# Exploring a minibinder's interface with RlpA

The starting design is a 75-residue minibinder that lays two helices against the bacterial endolytic peptidoglycan transglycosylase RlpA.

Target sequence: MLPTPAAPSLELDIEPIAGGVASYYGRHLAGARTASGQRFNPDALTCAHRTLAFGTKVQVTNPANGESVVVTVNDRGPFHGNRVIDLSHAAAEEIGILGKGSSKVELAVLND

Starting binder: SSPEELAAERAAMKAEMRRTFDLTARLKLKKAAKKLEGVSPEEREQKLRDYYNSMVAKFEARLAKFDANEDELEQ

Co-folded model of the target and the binder:
């Protein structure tokens, strides 16, 4: 019997946190400085969150389709409305929310 | 910013893209493996390998797009 694929198999410690409404950045924001000082890269898996420390890894799950993605917090916000997280374009694509404006998501912090 | 500093910044951005890809792939493979408990070990391995390879292909396309948009990130 062959082992599982060569992909990394590290044990992941996942802690649920408050979820809610997600939206995503437009690609036209590419290169803008985020609150962390990093440039926004629409093709990277990143997010804005009001309070999580920069560098925190967050699992974002779209409960409508069950798709998940891990993003890195590198920005602050969203500060207006009822949104809890803004995703990069690539992250929104990964969980199938492009073109929907906003969608409800579940969030968990990964401790590695 | 000097050319050396810009190159270092781009390398750091690509390293982070790899890191989040690896974490996402692990979670997706763990979930897929659970759904495949009912198939033979050989079929499970092949399906997980194919799934991982498809994720790698998508990631490489994302890297190529990142490299092609170098000027965009400097704006």
């Amino acid at each position: 019997m062959l082992p599982t694929p060569a992909a990394p198999s590290l044990e992941l410690d996942i802690e649920p946190i408050a979820g809610g409404v997600a939206s995503y950045y437009g690609r036209h924001l590419a290169g803008a400085r985020t609150a962390s000082g990093q440039r926004f890269n629409p093709d990277a898996l990143t997010c804005a969150h009001r309070t999580l420390a920069f560098g925190t890894k967050v699992q974002v799950t779209n409960p409508a389709n069950g798709e998940s993605v891990v993003v890195t917090v590198n920005d602050r916000g969203p500060f207006h409305g009822n949104r809890v997280i803004d995703l990069s374009h690539a992250a929104a694509e990964e969980i199938g929310i492009l073109g929907k404006g906003s969608s409800k998501v579940e969030l968990a912090v990964l401790n590695d | 910013s000097s050319p050396e500093e810009l190159a270092a910044e781009r390398a750091a951005m690509k390293a982070e893209m790899r890191r989040t890809f690896d974490l996402t792939a692990r979670l997706k493979l763990k979930k897929a493996a659970k759904k495949l408990e009912g198939v033979s070990p050989e079929e499970r391995e092949q399906k997980l390998r194919d799934y991982y390879n498809s994720m790698v292909a998508k990631f490489e396309a994302r890297l190529a797009k990142f490299d092609a948009n170098e000027d965009e990130l400097e704006q």

The first helix crosses target L45, K57 and V70, with salt bridges on either side. The second lies along target N41, D43 and E94. All structures and binding effects here are computed, not measured.

Each candidate is compared with the reference, the best design so far. Residues belong to the binder unless marked as the target's.

## L27F + L73Y

L27 rests against target L12, Q59 and V70, while L73 only grazes the surface. The modelled interaction is essentially unchanged, so the reference stays. F27 adds target I14 and L110, and Y73 hydrogen-bonds to target R39 and N41, without evident benefit.

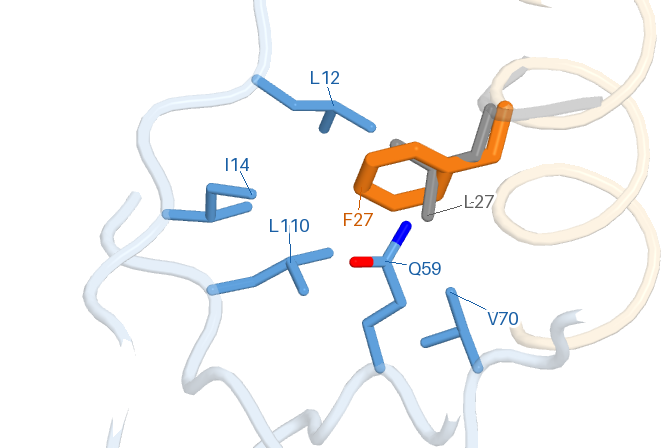
L27F beside target L12, I14, Q59, V70 and L110, with the old side chain gray, the new orange and target residues blue. In every panel, a dashed line is a polar contact in that particular model; some don't hold up in repeat predictions, and the text doesn't count them.

## R18Y + L73I

Neither R18 nor L73 has a firm contact. Replacing both strengthens the modelled interaction, and this candidate becomes the reference. Y18 meets target L2, I73 brushes target R39, and T20 and L23 gain hydrophobic contacts. Better packing may explain the gain, though neither substitution is isolated.

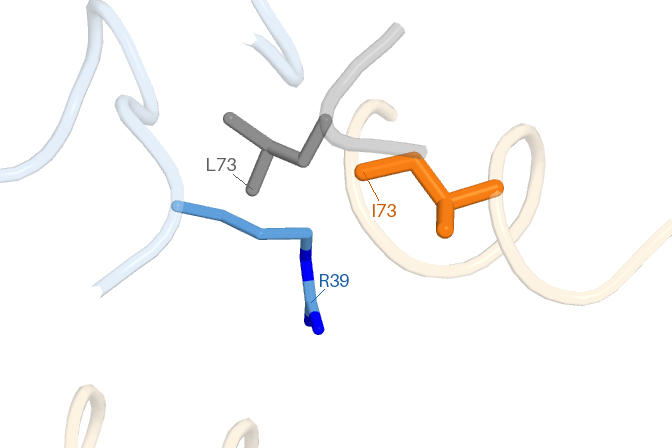
L73I near target R39, with the old binder overlaid on the new pose.

## T24W + L27E + F66S

T24 hydrogen-bonds to the backbone of target V70, L27 touches target L12, I14 and Q59, and F66 meets target N41 and A44. The modelled interaction gets far weaker, with no reliable placement of the binder. Crowding, charge beside a greasy patch and lost aromatic packing could all contribute.

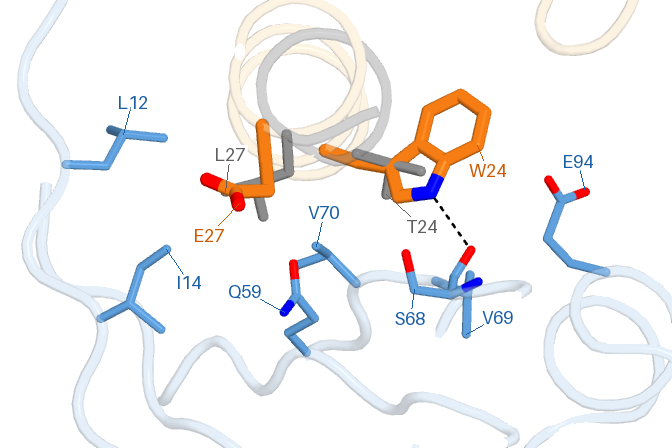
T24W and L27E near target L12, Q59 and V70.

## F66Y + E70D

F66 lies against target N41 and A44; E70 forms a salt bridge with target R39 and a hydrogen bond with target N41. The modelled interaction gets stronger, and both substitutions join the reference. Y66 still touches target N41, while D70 has no lasting partner. These contacts do not explain the gain, though new packing by M13, M17 and T24 might.

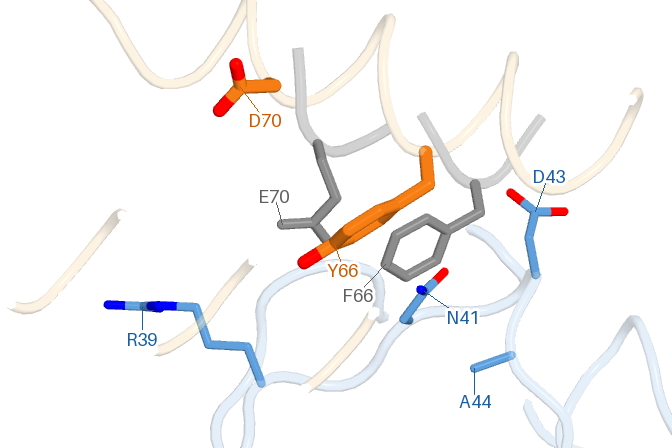
F66Y and E70D with target R39, N41, D43 and A44.

## T20F + R62H

T20 nestles among target L45, K57 and V71. R62 contacts target D43 and A90 and forms salt bridges with target E93 and E94. A much weaker modelled interaction follows, with no dependable binding arrangement. Phenylalanine may be too bulky, and histidine is a short, mostly neutral replacement for arginine.

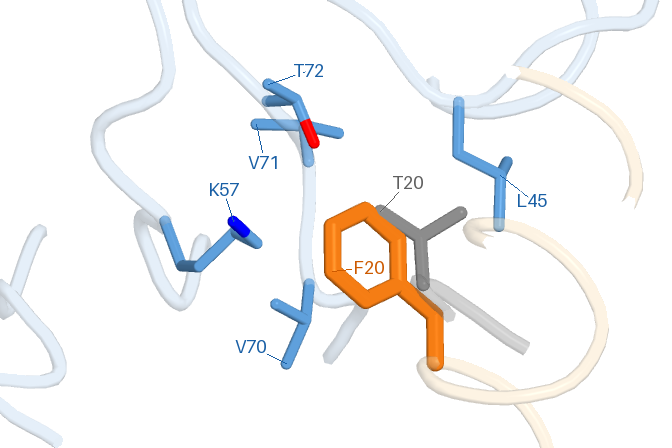
T20F among target L45, K57 and V71.

## E16D + L27I + Y66F

E16 bonds with target K57 and T72, L27 touches target L12, Q59 and V70, and Y66 meets target N41. Together these substitutions weaken the modelled interaction. D16 keeps its partners, I27 loses target V70, and F66 adds target A44. K28 also loses its hydrogen bond to target S68, but the cause remains unclear.

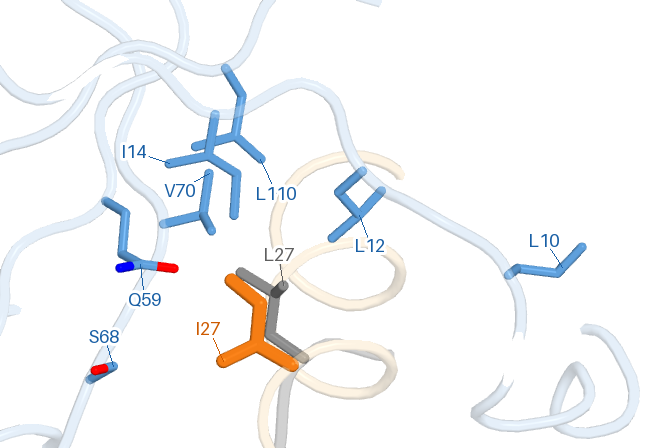
L27I beside target L12, Q59, S68 and V70.

## L23E + L27A + K30F

L23 sits against target K57, V70 and L110, and L27 against target L12, Q59 and V70; K30 has no regular partner. The modelled interaction weakens sharply, leaving the binder's position uncertain. Trading the leucines for a charge and a small side chain probably strips away hydrophobic packing.

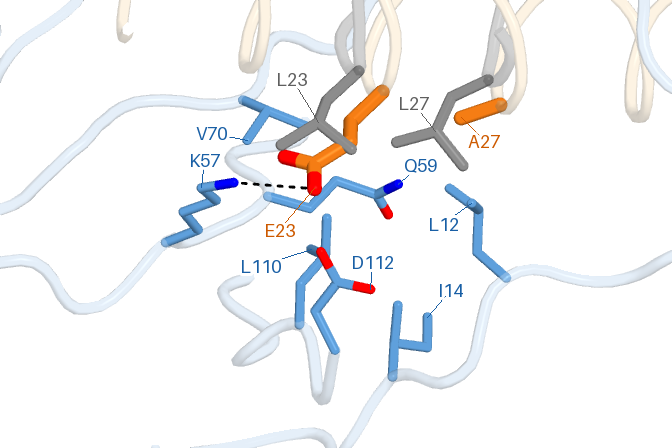
L23E and L27A facing target L12, K57, V70 and L110.

## Y18R + R62F

Y18 now only skims target M1, while R62 pairs with target E93 and E94. Here the modelled interaction is far weaker. The binder shifts, R18 finds no stable contact, and F62 retains only target D43. Losing positive charge beside the acidic patch is a likely cause.

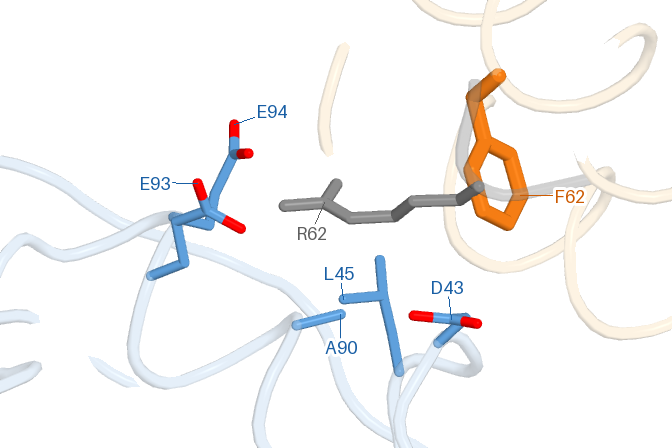
R62F near target D43, A90, E93 and E94.

## V56W + R62N + Y66T

V56 touches target L2, R62 engages the acidic patch, and Y66 rests on target N41. This combination gives a weaker modelled interaction. W56 keeps its partner and T66 hydrogen-bonds to target N41, but N62 reaches only target D43. The missing salt bridges are again plausible culprits.

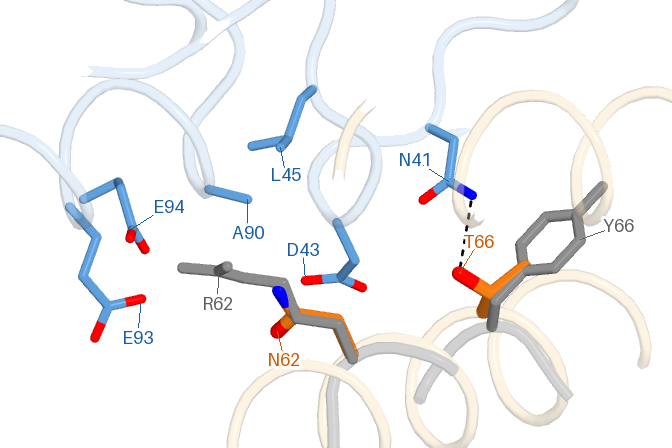
R62N and Y66T with target N41, D43, E93 and E94.

## R26G + K28L

R26 leans on target L10. K28 pairs with target E67 and E94 and hydrogen-bonds to the backbone of target S68. The modelled interaction gets weaker. G26 loses contact, and L28 merely touches target S68. Leucine cannot replace those polar bonds, and glycine may loosen the helix.

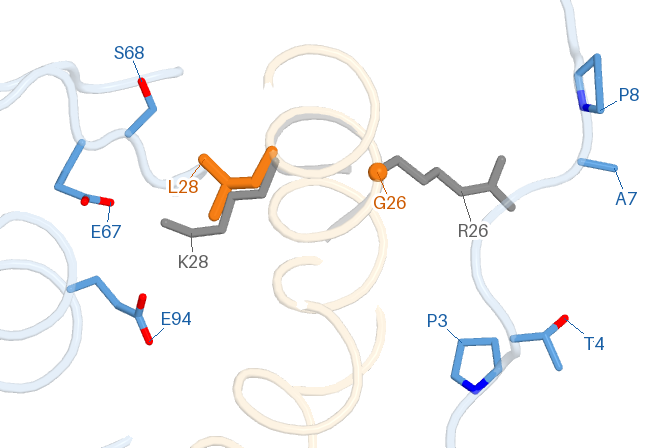
K28L and R26G with target P3, T4, E67, S68 and E94.

## E9L + R26K + Y66F

E9 forms a salt bridge with target R33, R26 touches target L10, and Y66 meets target N41. The result is a far weaker modelled interaction. K26 and F66 preserve their contacts, whereas L9 disengages. The lost bridge may matter, although its effect is not isolated.

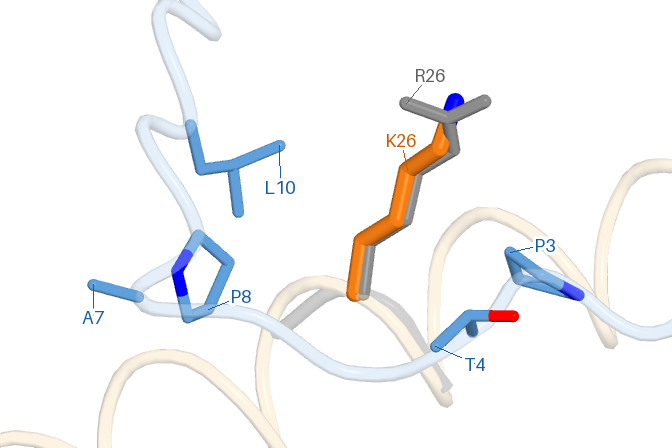
R26K near target A7, P8 and L10.

## M13H + K65F

M13 contacts target N41; K65 touches target D43, close to the like charge of target R27. The modelled interaction becomes much weaker. H13 switches to target R39, hydrogen-bonding to its backbone, and F65 lies against target R27 and D43. These seemingly reasonable contacts leave the drop unexplained.

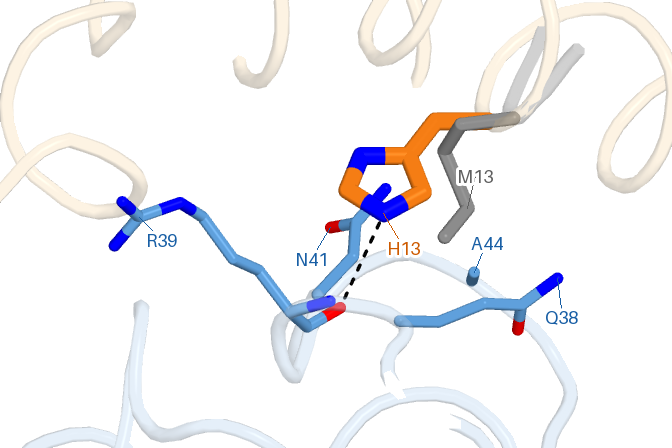
M13H beside target Q38, R39, N41 and A44.

## K65H + Y66F

K65 and Y66 rest against target D43 and N41, respectively. Changing both weakens the modelled interaction. H65 hydrogen-bonds to target R27 and D43, and F66 adds contact with target D43. However, T20 loses target V71 and R62 loses its hydrogen bond to target A90, which may outweigh those gains.

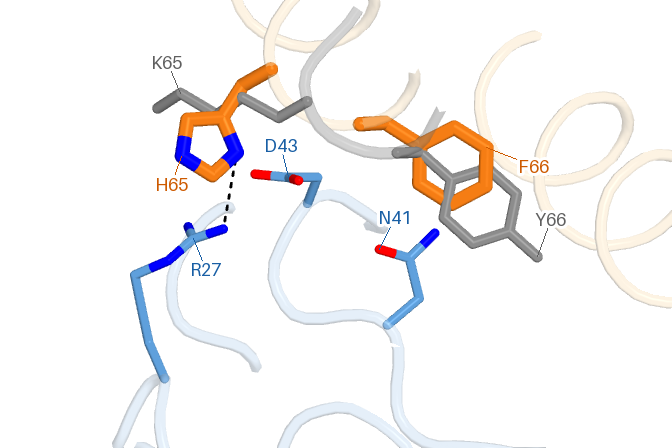
K65H and Y66F with target R27, N41 and D43.

## M13Y + K31E

M13 touches target N41, and K31 hydrogen-bonds to the backbone of target G66. The modelled interaction weakens greatly. Y13 gains contacts, including hydrogen bonds to target R39 and N74, but E31 holds nothing. The ring may fit poorly, or the new negative charge may repel target E67.

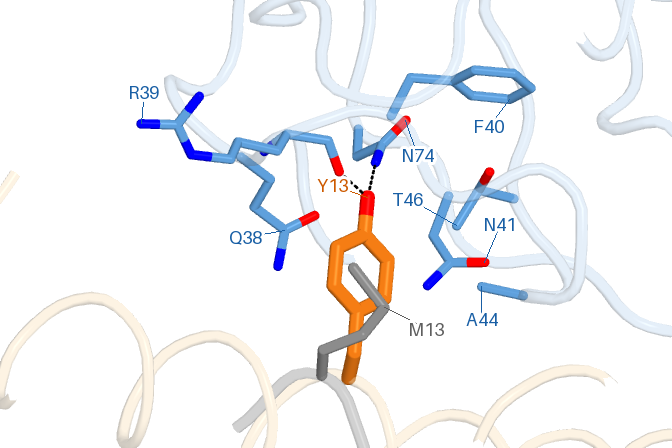
M13Y among target Q38, R39, N41, A44 and N74.

## E16D + L27I + D70M

E16 bonds with target K57 and T72, L27 meets target L12, Q59 and V70, and D70 lacks a steady partner. The modelled interaction grows stronger, making this the reference. D16 keeps its bonds, I27 retains only target Q59, and M70 settles against target R39.

The first two substitutions fared worse alongside Y66F, which suggests a benefit from adding M70, keeping Y66, or both. Flexible methionine may suit the hydrocarbon stretch of the target's arginine.

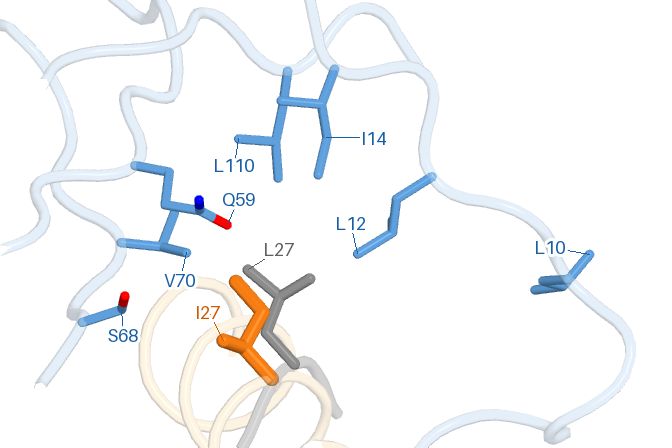
L27I near target L12, Q59 and V70.

## L23G + K65M

L23 covers target L12, K57, V70 and L110, while K65 touches target D43 near target R27. The modelled interaction comes out weaker. G23 just grazes target V70, and M65 keeps target D43. Lost leucine packing probably outweighs any relief from charge repulsion.

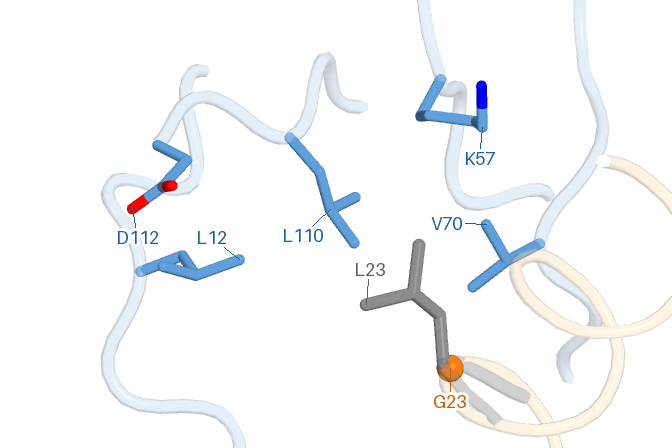
L23G facing target L12, K57, V70 and L110.

## R18Y + L73I + F66Y + E16D + L27I + E70M

The best design carries these substitutions, with position 70 reaching methionine by way of aspartate. Its modelled interaction is far stronger than the starting design's, and its interface is confidently predicted.

Final binder: SSPEELAAERAAMKADMYRTFDLTARIKLKKAAKKLEGVSPEEREQKLRDYYNSMVAKFEARLAKYDANMDEIEQ

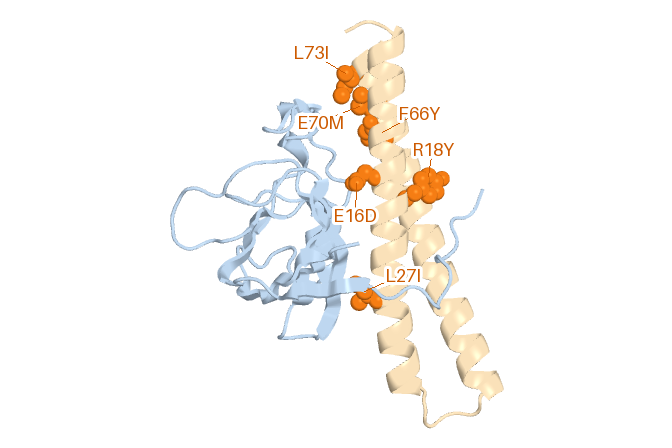
The final complex, with RlpA pale blue, the binder pale orange and side chains that differ from the start as orange spheres.

## What RlpA wants from a binder

On the first helix, the predictions favor compact T20 and T24 and hydrophobic L23 around target V70, with a nonpolar side chain at 27. Charged residues flank this center: acids at 9 and 16 for target R33 and K57, K28 for target E67 and E94, and K31 for the backbone of target G66.

On the second helix, they favor R62 against target E93 and E94, Y66 on target N41, and M70 along target R39.

They disfavor candidates that replace R62, remove L23's bulk, strip the lysine from 28, 31 or 65, or put rings at 13, 20 or 24. Because substitutions come in groups, these preferences remain inferences, and extra contacts alone do not ensure stronger predicted binding.